The target was a bacterial S-adenosylmethionine-dependent methyltransferase Rv2258c-like winged HTH domain-containing protein.

Target sequence: MSETKPKELLDQAIRDMAGAFSARLCAIGVEMGIFKDLHQNGRSTSEQIATRMGLNERYLREWLYGIVLSGYLEFDITTREAWLSPQQEQVLVQEGGRFAQFGTFKLLNSALLPYEKLLSVFRAGGGVGFEDYPPALWEALDHTGCSC

Starting minibinder: GAREGAQFLVMIAEEIDEEFGSEDARDILDYLRDLLKRIKEAEETDDEDLKRELRRLLRRAINAMRIFHMLRIQPGLGNPAFVAWLRSAIMADQ

Predicted structure:
């Protein structure tokens, strides 16, 4: 087996892990209203966002870099300003519409919280009860419209 | 584009090096500066195999950095183990 196959599998593994972590960053941004703040106020630096929202700038800056690298915000290296494109707004801010994923990001992060419980199911069977999920899960299901 | 993505990575790596001052942080910065230089030079050539490989290395670095930023949000932002992991993930082919 050539060295190319292991390198490609490593690329895939890192890409998949990055995707999972980026989904969690998006869930944070949706939950805390950071994307909505940018939508309302326009181009902003991490310092401007942090001041406006009462957040720790150092943590927000890390969040911002991760989000920009994932393609969920635009960024100008010279001005250090971030902003939403129209396409990003449709996916991340609008709660309805063909492309809206606001509720999906909330659901995903909430559904992953009982991880250790899920591992135990693989050994012993059974399920994960409603009380093991955080209240945010049921709120996220309302946003996705799954509660028809 | 590739050039803009690499420029952003270099900016981030400069901040990491300033914060940690470690050999791992410096190695990442030197590697990404070299990657940016190679991407710029390759844009002036017809070597499509090289361009494809540089894009692969850029995607690897971007994806590893995405993981790094999520790990950094957790308490303990100054933990050098995350920088060591980042160096390993970015430079695995070296």
């Amino acid at each position: 087996m050539s060295e190319t196959k292991p390198k490609e599998l490593l690329d895939q593994a890192i890409r998949d892990m990055a995707g999972a972590f980026s989904a969690r960053l998006c869930a944070i941004g949706v939950e805390m209203g950071i994307f909505k703040d940018l939508h309302q106020n326009g181009r902003s630096t991490s310092e401007q966002i942090a001041t406006r929202m009462g957040l720790n700038e150092r943590y927000l800056r890390e969040w911002l870099y991760g989000i920009v690298l994932s393609g969920y915000l635009e960024f100008d290296i010279t001005t250090r300003e971030a902003w939403l494109s129209p396409q990003q707004e449709q996916v991340l801010v609008q709660e309805g519409g063909r492309f809206a994923q606001f509720g999906t990001f909330k659901l995903l992060n909430s559904a992953l919280l009982p991880y250790e419980k899920l591992l135990s199911v693989f050994r012993a069977g059974g399920g994960v009860g409603f009380e093991d999920y955080p209240p945010a899960l049921w709120e996220a299901l309302d946003h996705t419209g799954c509660s028809c | 584009g590739a050039r803009e993505g690499a420029q952003f990575l270099v900016m981030i790596a400069e901040e990491i090096d300033e914060e940690f001052g470690s050999e791992d942080a410096r190695d990442i910065l030197d590697y990404l500066r070299d990657l940016l230089k190679r991407i710029k030079e390759a844009e002036e050539t017809d070597d499509e195999d090289l361009k494809r490989e540089l894009r692969r290395l850029l995607r690897r670095a971007i994806n590893a950095m995405r993981i790094f930023h999520m790990l950094r949000i957790q308490p303990g932002l100054g933990n050098p183990a995350f920088v060591a992991w980042l160096r390993s993930a970015i430079m695995a082919d070296q």

Every structure and binding effect described here was computed, not measured.

## Candidate 1: positions 7 and 15

Swapping the binder's glutamine 7 to phenylalanine and glutamate 15 to isoleucine had a negative predicted effect. Glu15 had formed salt bridges with the target's Arg61 and Arg80 and a hydrogen bond to its Tyr65. Isoleucine, with no polar group, kept only the packing against Tyr65. Position 7 merely grazed the target's Ile77 either way, so the lost polar network was the likelier cause.

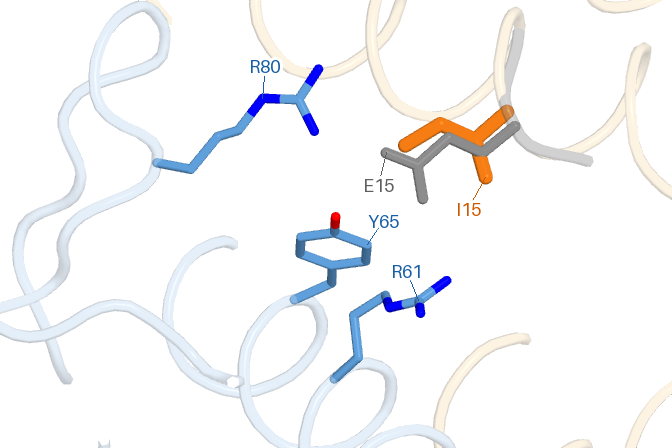
Glutamate 15 to isoleucine beside Arg61, Tyr65 and Arg80, with the old side chain gray, the new one orange and the target's residues blue. The close-ups each come from a single predicted structure, whose polar contacts are dashed; the text follows the consensus of the predictions, so the two can differ.

## Candidate 2: positions 12 and 66

With isoleucine 12 to arginine and arginine 66 to glutamine, predicted affinity fell sharply. Ile12 had rested on the target's Tyr65 and Leu69; arginine kept only Tyr65. Gln66 stayed well packed but traded hydrogen bonds to the target's Ser22 and Ser70 for one to the Ala18 backbone. The binder's Glu15 also lost its bridge to the target's Arg61. Either swap could have been responsible.

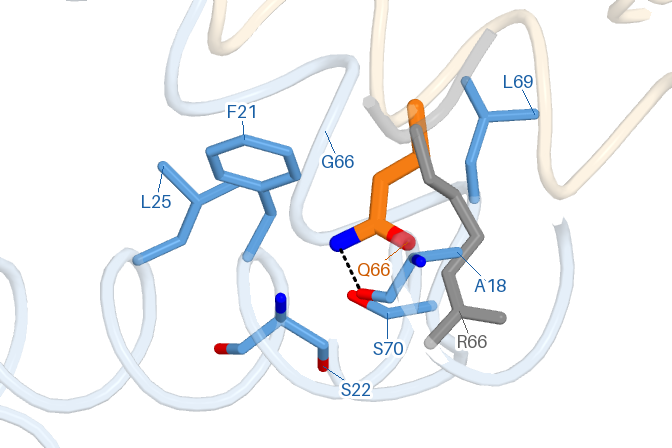
Arginine 66 to glutamine, with target residues including Ala18, Ser22, Leu69 and Ser70.

## Candidate 3: positions 56 and 60

The candidate carrying arginine 56 to leucine and arginine 60 to glutamine came out far behind in the prediction. Both arginines had paired with the target's Asp11, and Arg60 had also touched its Leu10 and Ile14 and hydrogen-bonded to its Lys7 backbone. Neither replacement held a lasting contact, and the binder shifted. These long, positive side chains probably anchored this edge of the interface.

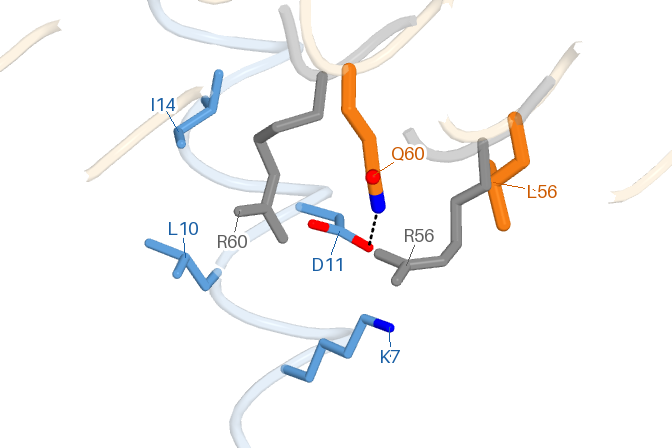
Arginine 56 to leucine and arginine 60 to glutamine, near the target's Lys7, Leu10, Asp11 and Ile14.

## Candidate 4: positions 15 and 92

The modelled interface deteriorated with glutamate 15 to arginine and alanine 92 to leucine. Arg15 still hydrogen-bonded to the target's Tyr65, but put a positive charge beside its Arg61 and Arg80. Leu92 made fuller contact with the target's Leu10, while the binder's Arg56 and Arg60 lost some contacts. As in the first candidate, removing the acid at 15 was the probable liability.

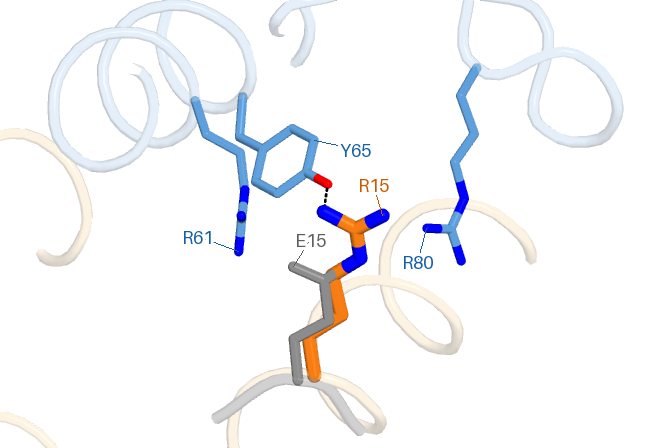
Glutamate 15 to arginine among the target's Arg61, Tyr65 and Arg80.

## Candidate 5: positions 19 and 60

Glutamate 19 to tyrosine, together with arginine 60 to leucine, lowered predicted affinity. Tyr19 gave up the salt bridge to the target's Arg58 and found no substitute. Leu60 retained the target's Ile14 but lost Asp11, Leu10 and the Lys7 backbone. Each swap removed a charge pair, so their costs could not be separated.

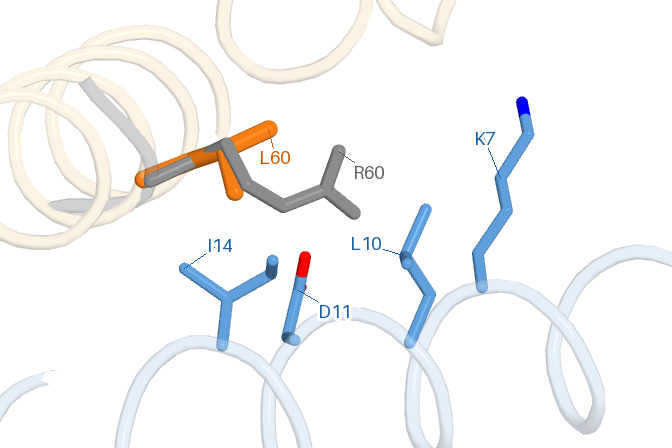
Arginine 60 to leucine, with the target's Lys7, Leu10, Asp11 and Ile14.

## Candidate 6: positions 62 and 67

Isoleucine 62 to tryptophan and isoleucine 67 to serine left the prediction about level, and the starting design remained the incumbent. Trp62 kept the packing on the target's Leu69 and added a hydrogen bond to its backbone. Ile67 had covered the target's Ile14, Met17, Ala18 and Phe21; the smaller serine lost Ile14 but hydrogen-bonded to the Ala18 backbone. The new bonds may have offset the lost packing.

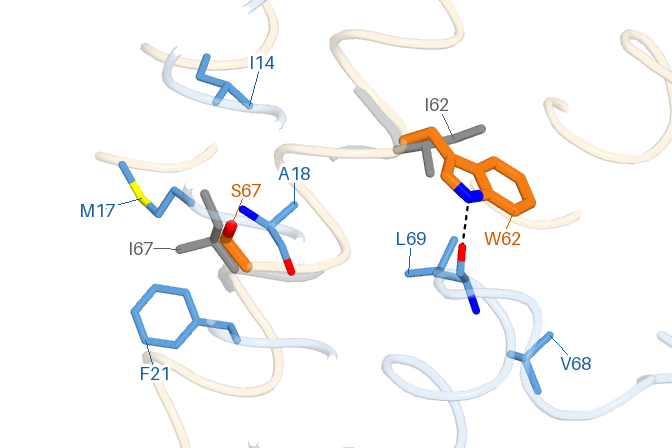
Isoleucine 62 to tryptophan and isoleucine 67 to serine, with target residues including Ile14, Ala18, Phe21 and Leu69.

## Candidate 7: positions 59 and 72

Arginine 59 to glutamine and arginine 72 to glutamine came out ahead in the prediction, and this candidate became the incumbent. The binder's position 59 had no stable target contact before or after. Arg72 had bridged to the target's Glu62 but also sat near its positively charged Arg58. Neutral Gln72 still lay against Glu62. Relieving the repulsion may have outweighed losing the bridge, although a contribution from Gln59 could not be excluded.

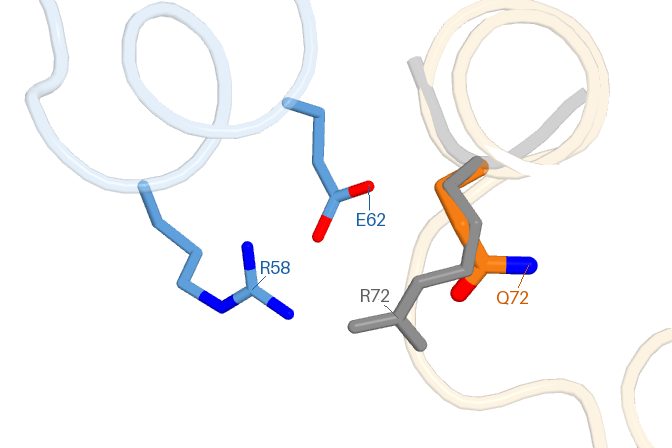
Arginine 72 to glutamine beside the target's Arg58 and Glu62.

## Candidate 8: position 77

The modelled interface improved with leucine 77 to proline, which was carried forward with both glutamines as the new incumbent. Either side chain at this binder loop position leaned on the target's Arg58 and Tyr59, so contacts did not explain the gain. Proline restricts the backbone and may have steadied the loop in a suitable shape.

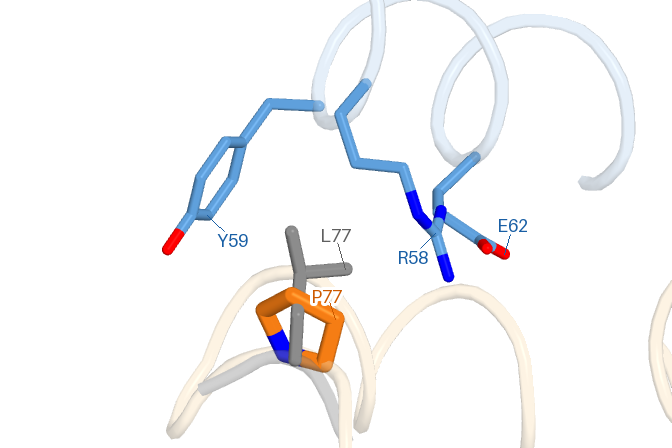
Leucine 77 to proline near the target's Arg58, Tyr59 and Glu62.

## Candidate 9: position 67

For isoleucine 67 to lysine, the predicted effect was negative. Lysine kept the target's Phe21 but let go of Ile14, Met17 and Ala18. A flexible, charged chain probably suited this nonpolar patch poorly, and a new hydrogen bond from the binder's Gln74 to the target's Arg24 did not make up the difference.

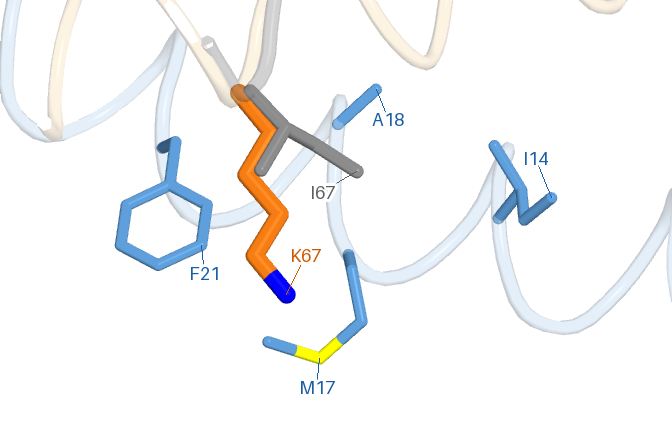
Isoleucine 67 to lysine, with the target's Ile14, Met17, Ala18 and Phe21.

## Candidate 10: position 19

Predicted affinity was essentially unchanged by glutamate 19 to aspartate, so the incumbent stayed. The shorter acid still formed the salt bridge with the target's Arg58, suggesting that this site tolerated some variation in reach.

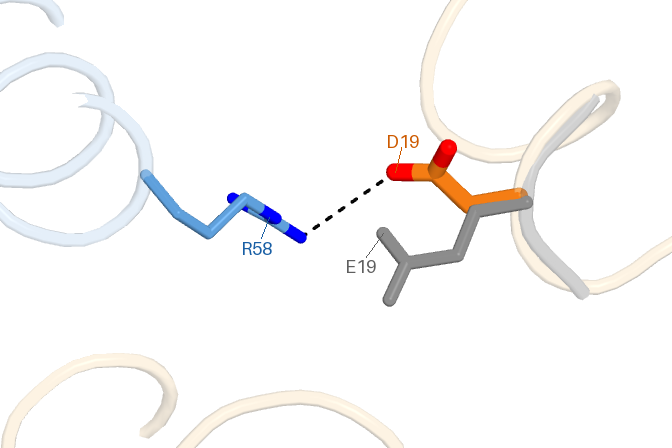
Glutamate 19 to aspartate beside the target's Arg58.

## Candidate 11: position 72

Glutamine 72 to phenylalanine came out behind the incumbent in the prediction. The ring kept the contact with the target's Glu62 and added one with its Arg58, so more contact did not help. A bulky nonpolar group may have shielded these charged residues from water without offering them hydrogen bonds.

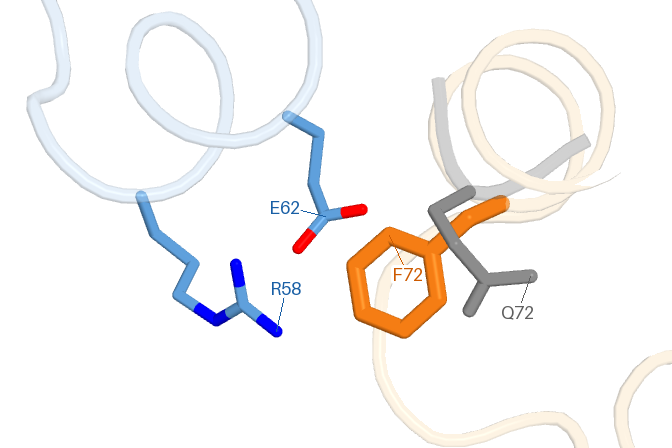
Glutamine 72 to phenylalanine, with the target's Arg58 and Glu62.

## Candidate 12: position 67

Predicted affinity fell with isoleucine 67 to leucine. Leucine still met the target's Met17, Ala18 and Phe21 but missed Ile14. Since the two side chains share size and nonpolar character, branching probably mattered. Serine had also missed Ile14 with no net penalty, but it had brought a hydrogen bond and come alongside Trp62.

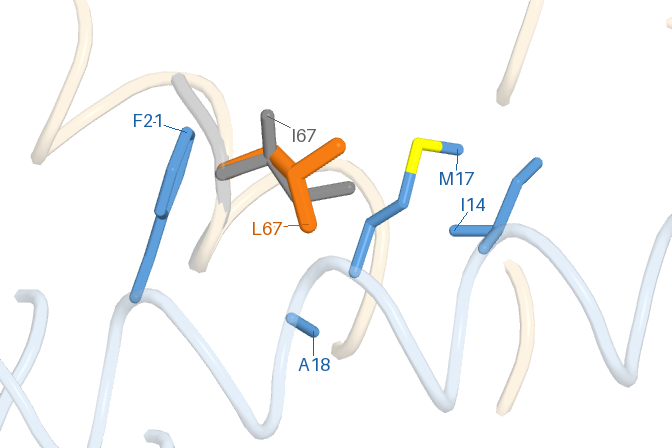
Isoleucine 67 to leucine against the target's Ile14, Met17, Ala18 and Phe21.

## Candidate 13: positions 63 and 88

Asparagine 63 to aspartate and serine 88 to alanine had a neutral predicted effect and were not kept. Asp63 sat against the target's Ile14, Arg15 and Ala18 just as the similarly shaped asparagine had, without forming a salt bridge to Arg15. The binder's position 88 had no lasting target contact in either form.

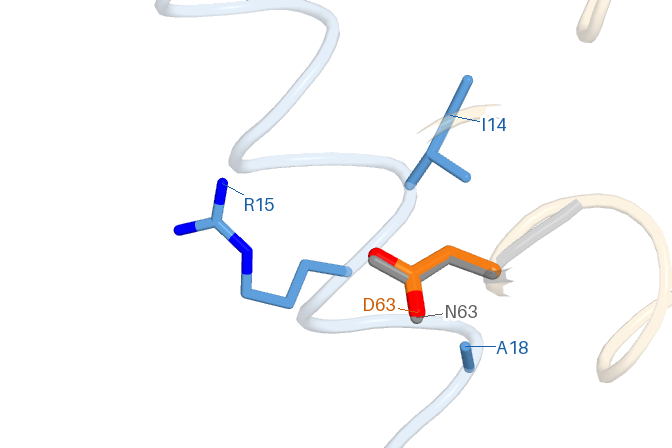
Asparagine 63 to aspartate, with the target's Ile14, Arg15 and Ala18.

## Candidate 14: positions 8 and 73

With phenylalanine 8 to tyrosine and isoleucine 73 to tryptophan, the modelled interface deteriorated. Tyr8 kept phenylalanine's target partners, Tyr65, Val68, Leu69, Phe75 and Ile77, but brought a hydroxyl into largely nonpolar surroundings. Trp73 added the target's Leu25 to Tyr59, Glu62 and Trp63. Elsewhere, the binder's Pro77 left the target's Tyr59, and its Glu19 approached the like-charged target Glu62. The extra bulk may have disturbed the fit, though neither swap was tested alone.

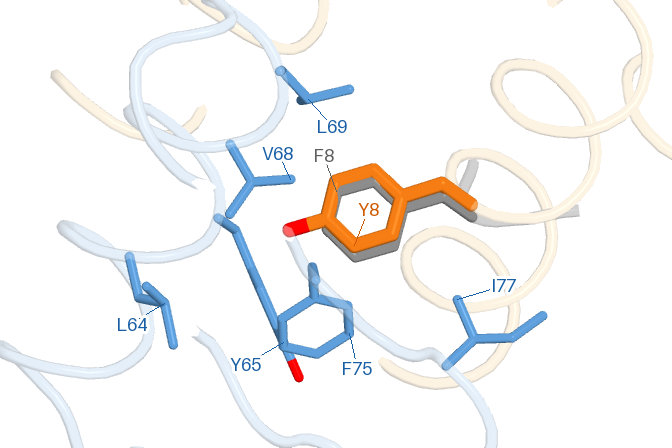
Phenylalanine 8 to tyrosine, with target residues including Tyr65, Val68, Leu69, Phe75 and Ile77.

## Candidate 15: positions 11 and 64

The predicted effect of methionine 11 to glutamate and alanine 64 to tyrosine was strongly negative. Met11 had spanned the target's Tyr65, Phe75, Ile77 and Arg80; glutamate kept only Ile77 and did not pair with Arg80. Tyr64 pressed on the target's Ile14, which alanine had only brushed, while the binder's Arg60 lost the target's Leu10 and Asp11. Both lost nonpolar packing and crowding near Arg60 were plausible causes.

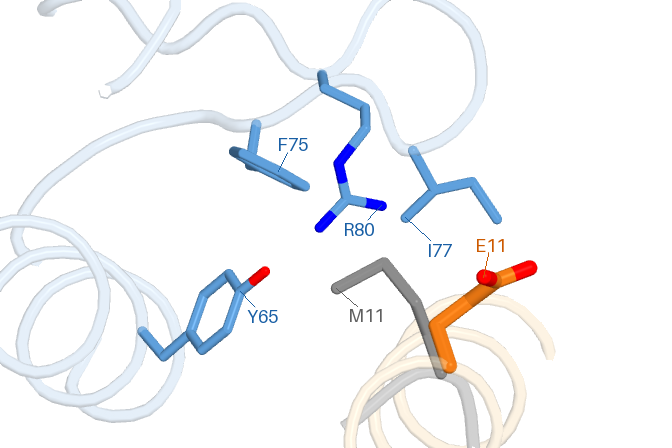
Methionine 11 to glutamate near the target's Tyr65, Phe75, Ile77 and Arg80.

## Candidate 16: positions 8 and 70

Predicted affinity fell steeply with phenylalanine 8 to proline and methionine 70 to glutamate. Proline, which tends to break helices, held none of Phe8's contacts. Met70 had lain on the target's Phe21, Arg24 and Leu25, whereas Glu70 engaged its Arg61, Arg80 and Tyr65, the site formerly served by the binder's Glu15. This implied a different binding pose, perhaps because two nonpolar anchors had gone at once.

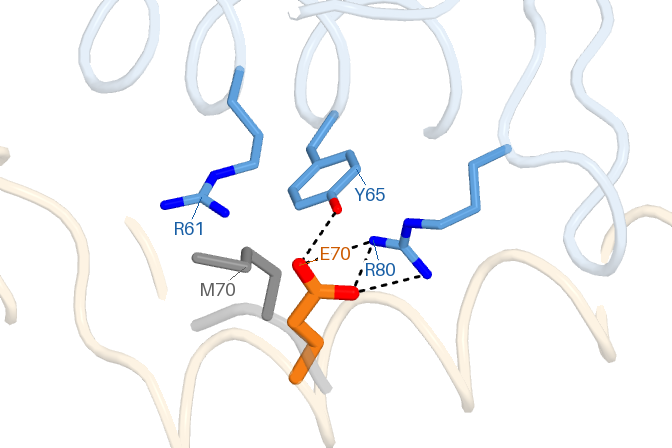
Methionine 70 to glutamate with the target's Arg61, Tyr65 and Arg80, the old binder laid onto the new pose.

## The resulting design

Candidate 8 was best overall, carrying arginine 59 to glutamine, arginine 72 to glutamine and leucine 77 to proline. It came out far ahead of the start in the prediction, with a confidently modelled interface.

Final sequence: GAREGAQFLVMIAEEIDEEFGSEDARDILDYLRDLLKRIKEAEETDDEDLKRELRRLLQRAINAMRIFHMLQIQPGPGNPAFVAWLRSAIMADQ

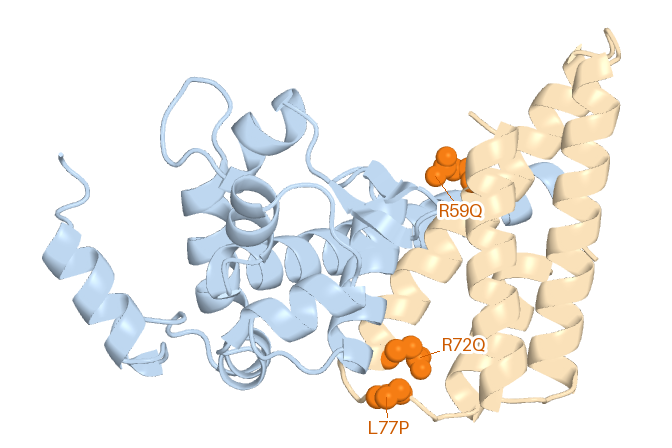
The final complex, with the target pale blue, the binder pale orange and the side chains that differ from the start as orange spheres.

## What the target wanted

The predictions favored nonpolar binder residues on two target surfaces: Phe8, Met11 and Ile12 around the target's Tyr65, and Ile67 and Met70 around its Phe21. They also favored an acid at binder position 15 facing the target's Arg61 and Arg80, either acid at 19 facing Arg58, arginines at 56 and 60 facing Asp11, and Arg66 reaching Ser22 and Ser70. Near the target's Arg58, neutral, polar Gln72 and loop residue Pro77 fared best.

Much of this rested on paired swaps; the single swaps directly supported proline at 77, isoleucine over leucine or lysine at 67, and glutamine over phenylalanine at 72. Overall, the predictions argued against putting charges on the nonpolar patches, removing the charge pairs at 15, 56 and 60, or adding bulk merely to gain contact.